On this target, a binder has to satisfy two kinds of chemistry at once. The site offers a greasy surface of leucine, isoleucine and phenylalanine side chains on β-strands, which rewards nonpolar partners. Around it lie acidic and basic residues, exposed backbone and flexible loops, where a misplaced charge or a lost hydrogen bond can be costly.

The target is a peptidoglycan-recognition protein LF-like from the leafhopper Macrosteles quadrilineatus; proteins of this family recognise bacterial cell-wall material in innate immunity. The binder is a 78-residue minibinder. Every structure here is a model, and every outcome is a predicted change in binding, not a measured one.

Target sequence: MARKEGQYAQFIPRQMWKADPEFPKGMTPLKTPVENVVAAWTNTPPCSSPQECMTAVRMIQKKHVESGLPDIAHNFLIGGDGRIYEGRGWRHQGPVYPETVEDHERLNNNCVEIAFIDWAYDQKQTIFFETMDVLVGQVQEFGHITEAFSLYLSLRGDIVLFERYSKDKAKQVF

Starting binder: DDAELFFALLNIVRSYFEEFARRNRRSRPYARRVIAASRRTARQIRRGRRFRSFREVIRNIRRAAGGPDGDEVFALLE

This is the structural model for those sequences.
């Protein structure tokens, strides 16, 4: 059993952090269930409260839209407050990885990208992985991530396979 | 140079396996070996060892740790 009983994280939908645009267009539907999760970092200042984190998410969306994207690129974000922030969610494809990424064909339209609102070099990495574990479990329960999946890390444009998960034994426990 | 990014990767590895060790008593010895390998790799980099990529660093740690225990919890890496 990977998670303790009763572990939850608060989910902050787009409306709550006041996404602008609220209903962007021009995104590709995500083909679920996906086989991969990509852990990434925003490389922006960390946030420690819901108010700080909602402001951070709005700023990240603004930056991505100003760079030519239709919306914030990430499917989900996690703040230092231990909360999950809705990006593109599971209904739309997140980032499109270029041919320079070795596994790009395996990853494109076959992953959810979850970004920690912090610097990759910061010491506070455990809350990211604790909260990500909750999120992935919830998304799997909804059927949007396969029972066996791969975890990749994205660090400054380099994406590397980090771990593989199988739920054959965990499925029997639940 | 890229040393700062490699130290970030090593911190991420340690953080991930610290959480893994808390959740899974059976795999705790493997997680501890990974953490130790990460610390040794950090020392190697401080002494001038160069790695070509994040993938090379991950492979180095995995080999030093002897792979995962308990296939029931984690799939083998390719």

In the starting model, the binder's helix 1 supplies most of the contacts. Its Leu9, Ile12, Val13 and Tyr16 meet the target's Leu155, Phe129 and Phe162, while Arg22 and Arg23 form salt bridges with the target's Glu130 and Asp133. Helix 3 adds Phe54, Arg55 and Ile58. Each trial below edits the best design so far.

Trial 1 combines L9M and E72I. Leu9, on helix 1, rests against the target's Leu155; Glu72, in the C-terminal loop, has no steady target contact. The pair is predicted to weaken binding, so neither edit is kept. The model doesn't settle on a reliable placement, so the contacts can't explain the result or say which edit is responsible.

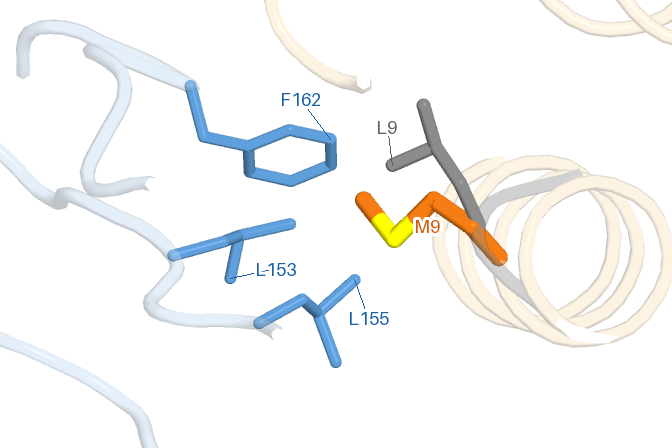
Close-up of L9M, with the old side chain gray, the new one orange and the target's Leu153, Leu155 and Phe162 blue. The close-ups each come from a single predicted structure, whose polar contacts are dashed; the description keeps to bonds found in a majority of the models.

Trial 2 is F54Y. Phe54, on helix 3, lies against the target's Leu155, Asp158 and Val160. Predicted binding is essentially unchanged, and Phe54 stays. Tyr54 keeps all three contacts, probably because it retains the aromatic ring and adds only a hydroxyl.

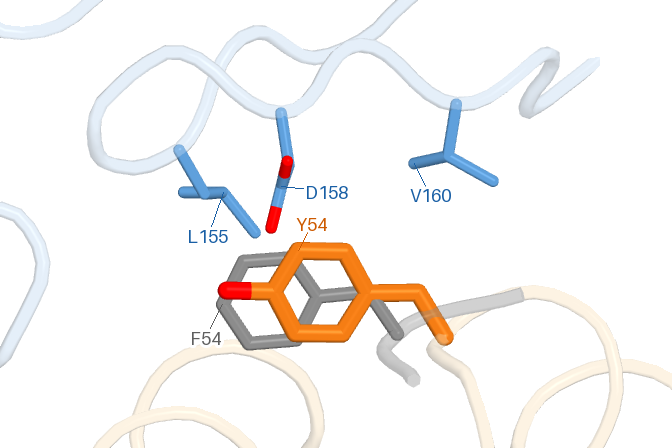
Close-up of F54Y beside the target's Leu155, Asp158 and Val160.

Trial 3 is N11Y. Asn11, on helix 1, uses its side chain to hydrogen-bond the backbone of the target's Asp122 and also touches Gln123. The modelled interaction gets weaker, and Asn11 stays. No dependable pose emerges for Tyr11, so any reason is tentative: tyrosine is much larger and lacks the amide group that made the hydrogen bond.

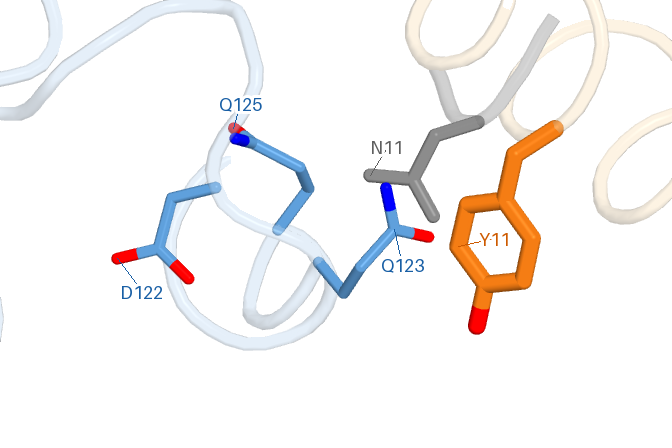
Close-up of N11Y near the target's Asp122, Gln123 and Gln125.

Trial 4 is F17Y. Phe17, on helix 1, makes only marginal contact with the target's Phe162. The edited design is predicted to bind more tightly and becomes the best design so far. Tyr17 hydrogen-bonds the target's Glu163, and the binder's Arg62 gains a hydrogen bond to the backbone of Phe162. The new hydroxyl probably helps by giving a polar partner to an acidic residue that phenylalanine could not satisfy.

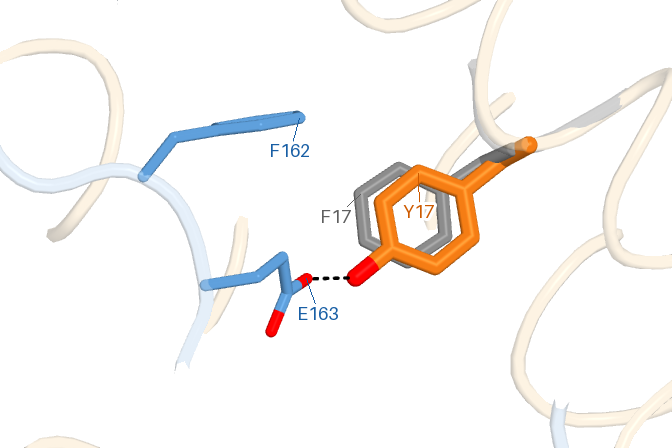
Close-up of F17Y beside the target's Phe162 and Glu163.

Trial 5 is L9I, a single edit at the residue that touches the target's Leu155. It makes no clear difference to predicted binding, and Leu9 stays. Ile9 still meets Leu155, while Phe54 picks up Leu153 and Arg55 a hydrogen bond to the backbone of Ile159. Leucine and isoleucine are similar in size and equally nonpolar, which likely explains the tie.

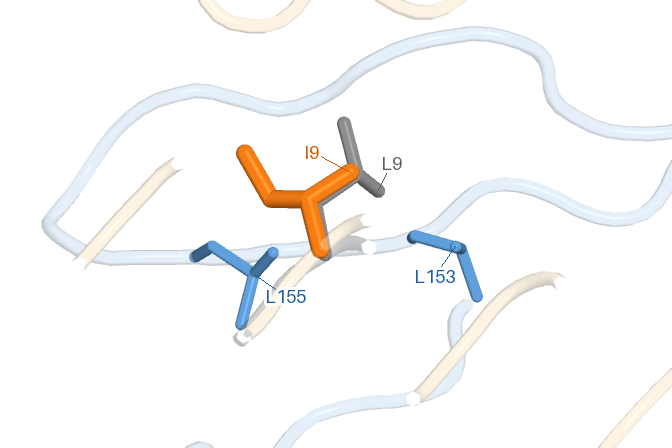
Close-up of L9I beside the target's Leu153 and Leu155.

Trial 6 is E19V. Glu19, on helix 1, sits against the target's Glu130, placing two negative charges close together. The edit is predicted to improve binding by a large margin, and Val19 is carried forward. The pose shifts, Val19 contacts Thr126, Phe129 and Glu130, and Asn11 gains a hydrogen bond to the backbone of Gln123. The likely gain is twofold: a repulsion disappears and a nonpolar side chain meets Phe129.

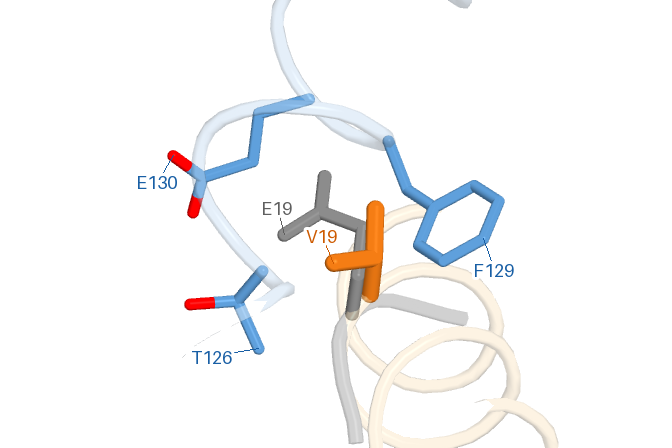
Close-up of E19V beside the target's Thr126, Phe129 and Glu130.

Trial 7 is F54Y again, now in a binder carrying Tyr17 and Val19. Phe54 still contacts the target's Leu155, Asp158 and Val160. The predicted strength stays about level, and Phe54 is retained. Tyr54 reproduces the same three contacts, which again suggests that the shared ring matters more here than the hydroxyl.

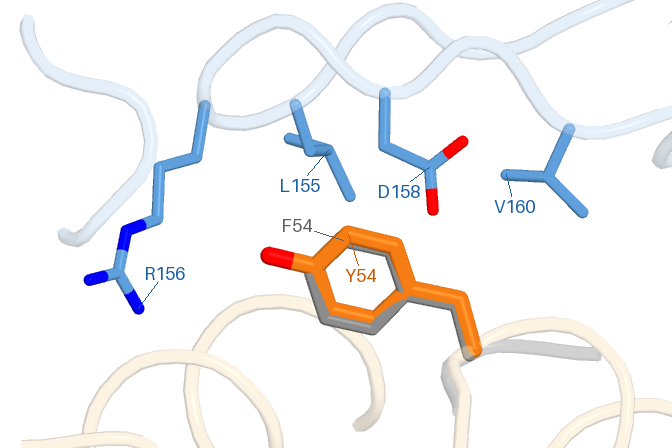
Close-up of F54Y with the target's Leu155, Arg156, Asp158 and Val160.

Trial 8 combines F74W and A75I in the C-terminal loop. Phe74 only grazes the target's Glu163 and Phe174, and Ala75 has no steady contact. Together the edits are predicted to strengthen binding, and both are carried forward. The pose shifts: Trp74 reaches Ala148, Phe149, Arg164, Tyr165 and Ser166, while Ile75 touches Tyr165 and Phe174 and pairs backbone to backbone with Arg164 and Ser166. Larger nonpolar side chains probably help anchor this loop, though the trial can't divide the credit.

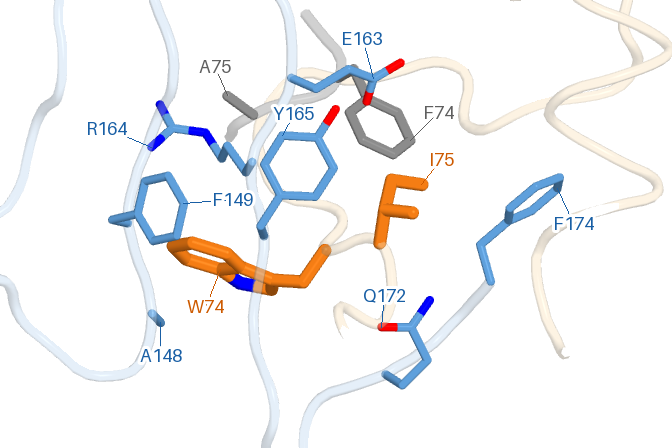
Close-up of F74W and A75I, the old binder laid onto the new pose, with target residues including Phe149, Arg164, Tyr165 and Phe174.

Trial 9 is R14I. Arg14, on helix 1, has no steady contact with the target. Predicted binding barely moves, and Arg14 stays. Ile14 makes no steady contact either, so swapping a charged side chain for a nonpolar one probably has little to act on at this interface.

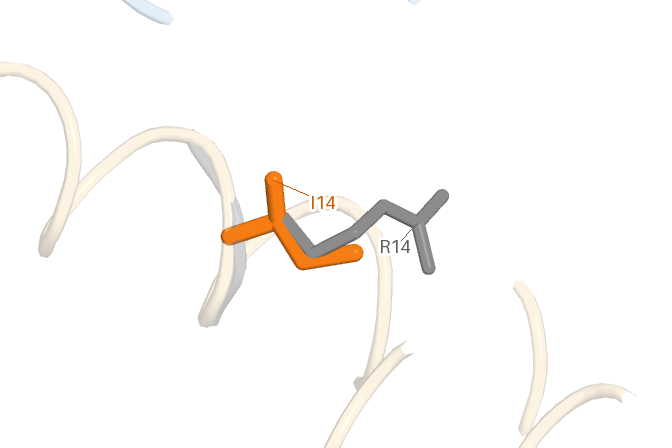
Close-up of R14I, where no target residue is close enough to be drawn.

Trial 10 combines I58V and V73A. Ile58, on helix 3, lies against the target's Val160 and Phe162; Val73, in the C-terminal loop, touches Val173. The double edit is predicted to impair binding, and both original residues stay. Val58 keeps Phe162 but loses Val160, Ala73 has only faint contact, and Trp74 loses Phe149. Both edits trim nonpolar bulk, a plausible cause, but their effects can't be separated.

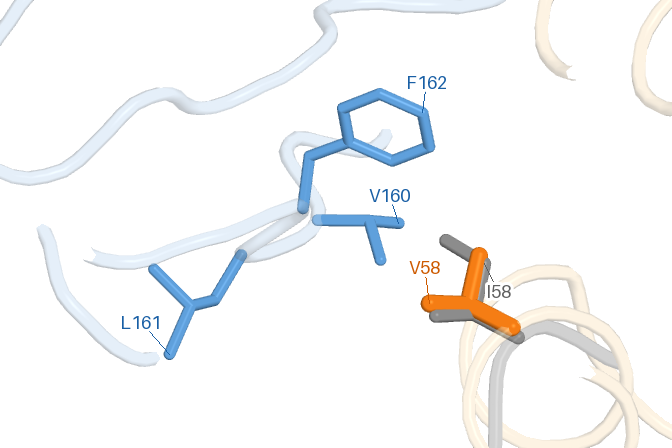
Close-up of I58V beside the target's Val160, Leu161 and Phe162.

Trial 11 is N11L. Asn11 now hydrogen-bonds the backbone of both Asp122 and Gln123 on the target. The edited binder is predicted to bind more weakly, and Asn11 stays. Leu11 still touches Gln123, but its side chain cannot hydrogen-bond, so those links vanish; that loss is the likeliest reason. Tyr17 and Tyr30 also lose hydrogen bonds, to Tyr165 and Glu163.

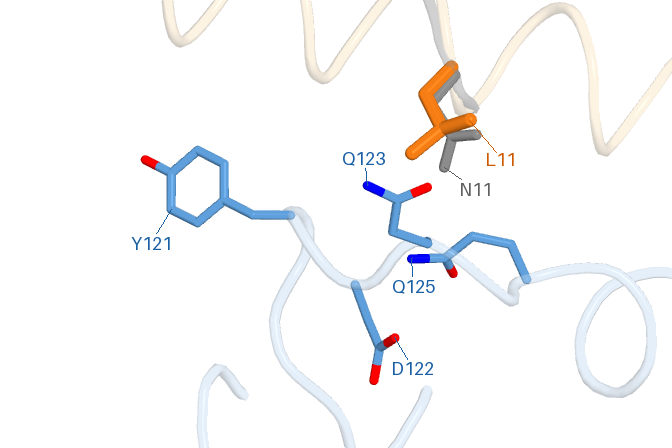
Close-up of N11L near the target's Tyr121, Asp122, Gln123 and Gln125.

Trial 12 combines L5A and G67L. Leu5, on helix 1, rests against the target's Arg156; Gly67, in a loop, makes slight contact with Phe174. The modelled interaction gets stronger, and both edits are carried forward. Ala5 still touches Arg156, and Leu67 now lies against Phe174. That added nonpolar contact may contribute, but other contacts shift as well and neither edit was tried alone.

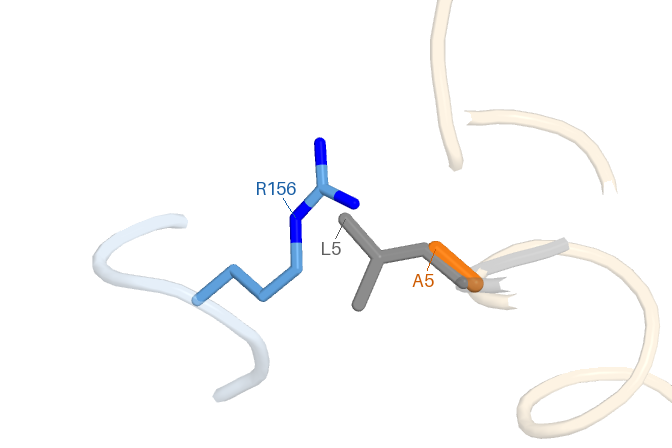
Close-up of L5A beside the target's Arg156.

Trial 13 combines V13I and E78N. Val13, on helix 1, meets the target's Phe162; Glu78, at the chain's end, has only light contact with Lys167. The pair leaves predicted binding about where it was, and neither edit is kept. Ile13 preserves the Phe162 contact, as expected from a similar nonpolar side chain, while Asn78 makes no steady contact.

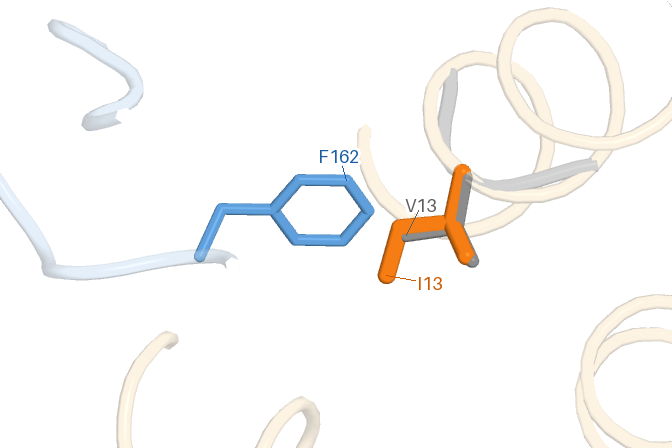
Close-up of V13I beside the target's Phe162.

Trial 14 is V19A. Val19 touches the target's Thr126, Phe129 and Glu130. This edit is predicted to weaken binding, and Val19 stays. Ala19 keeps Phe129 and Glu130 but loses Thr126, and contacts by Leu9 and Tyr16 drop away too. Alanine is just as uncharged as valine, so its smaller size is the probable drawback.

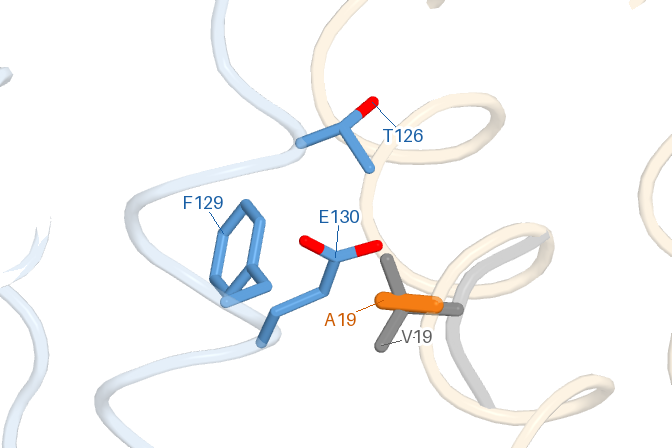
Close-up of V19A beside the target's Thr126, Phe129 and Glu130.

Trial 15 is F54Y once more, with Phe54 now touching the target's Leu155, Arg156 and Val160. The prediction shows no meaningful change, and Phe54 stays. Tyr54 keeps Leu155 and Val160 but not Arg156. Keeping the aromatic ring against the two nonpolar residues probably preserves most of its value.

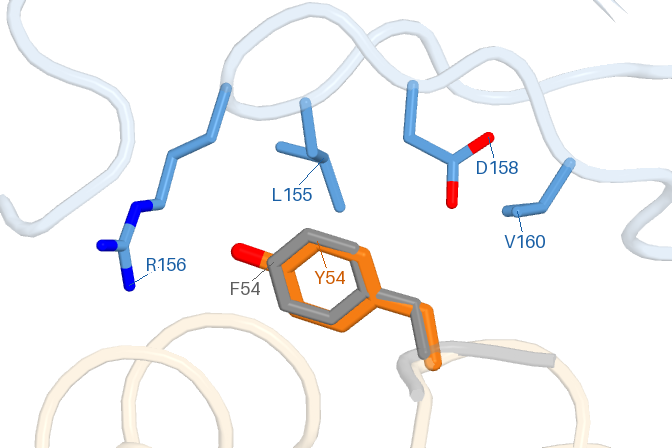
Close-up of F54Y with the target's Leu155, Arg156, Asp158 and Val160.

Trial 16 is A5D. Ala5 touches the target's Arg156, which also forms a salt bridge with the binder's Asp2. Predicted binding holds steady, and Ala5 stays. Asp5 forms its own salt bridge with Arg156, but Asp2 loses its one, so the edit probably exchanges one charge pairing for another.

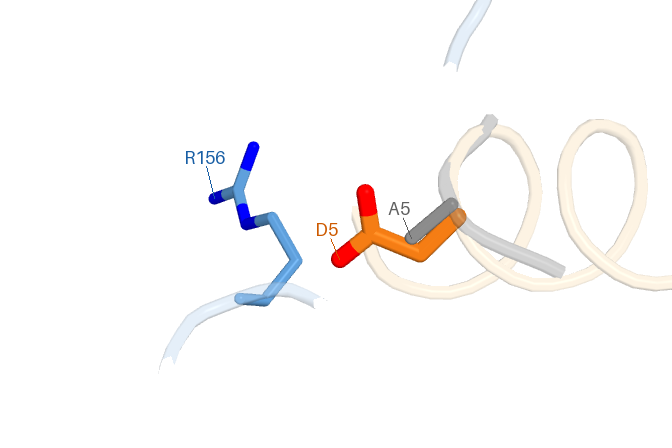
Close-up of A5D beside the target's Arg156.

Trial 17 is D71E. Asp71, in the C-terminal loop, hydrogen-bonds the target's Arg164 through its backbone. The outcome is close to a tie, and Asp71 stays. Glu71 has no steady contact, but Glu72 now touches Arg164 and Val73 touches Val173; these may offset the loss.

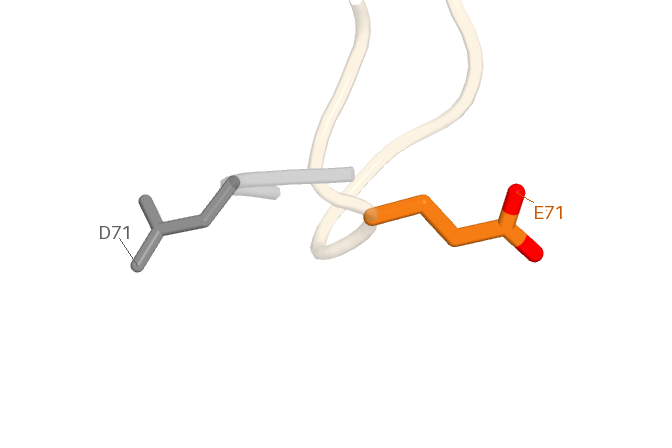
Close-up of D71E, the old binder laid onto the new pose, with no target residue close enough to be drawn.

Trial 18 is L77P. Leu77, near the C-terminus, touches the target's Phe149, Tyr165 and Lys167 and pairs backbone to backbone with Ser166. The edit is predicted to impair binding, and Leu77 stays. Pro77 keeps Tyr165 and Lys167 but loses Phe149 and the backbone pairing. Proline lacks a backbone N–H and stiffens the chain, which probably makes that pairing hard to keep.

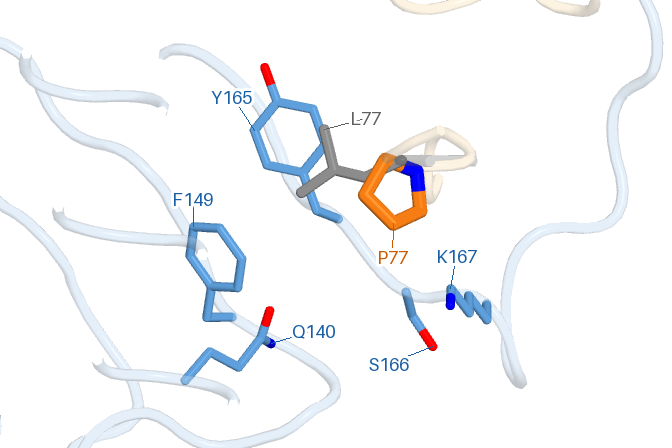
Close-up of L77P with the target's Gln140, Phe149, Tyr165, Ser166 and Lys167.

The best design overall is therefore the one from trial 12, carrying L5A, F17Y, E19V, G67L, F74W and A75I. It is predicted to bind far more tightly than the starting binder.

Final binder: DDAEAFFALLNIVRSYYEVFARRNRRSRPYARRVIAASRRTARQIRRGRRFRSFREVIRNIRRAAGLPDGDEVWILLE

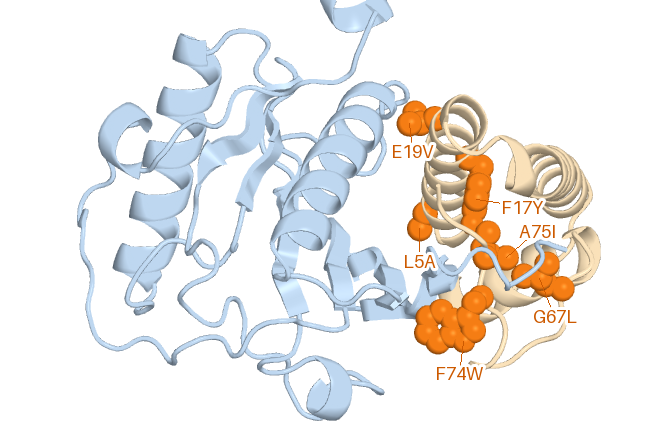
The whole final complex, target pale blue and binder pale orange, with side chains that differ from the start shown as orange spheres.

What this target wants, according to the predictions, is a nonpolar core with well-placed polar contacts around it. On helix 1, position 19 favors an uncharged side chain with valine's bulk: glutamate faces the target's Glu130, and alanine looks too small. Position 9 accepts leucine or isoleucine against Leu155. Position 11 favors asparagine, whose side chain holds the backbone of Asp122 and Gln123; tyrosine and leucine both fare worse. Tyrosine at 17 suits Glu163, while position 5 tolerates alanine or aspartate beside Arg156.

On helix 3, position 54 wants an aromatic ring, with phenylalanine and tyrosine nearly interchangeable. In the C-terminal loop, tryptophan at 74 and isoleucine at 75 work as a pair against the strand around Arg164 to Ser166, and leucine at 77 is favored over proline. Leucine at 67 is promising but was tested only alongside L5A. Trimming positions 58 and 73 together looks unwise, though which one matters is unresolved.

The predictions thus favor avoiding acidic side chains next to Glu130, nonpolar replacements for Asn11, and proline where the loop pairs with the target's backbone. Edits far from the surface, such as at position 14, offer little.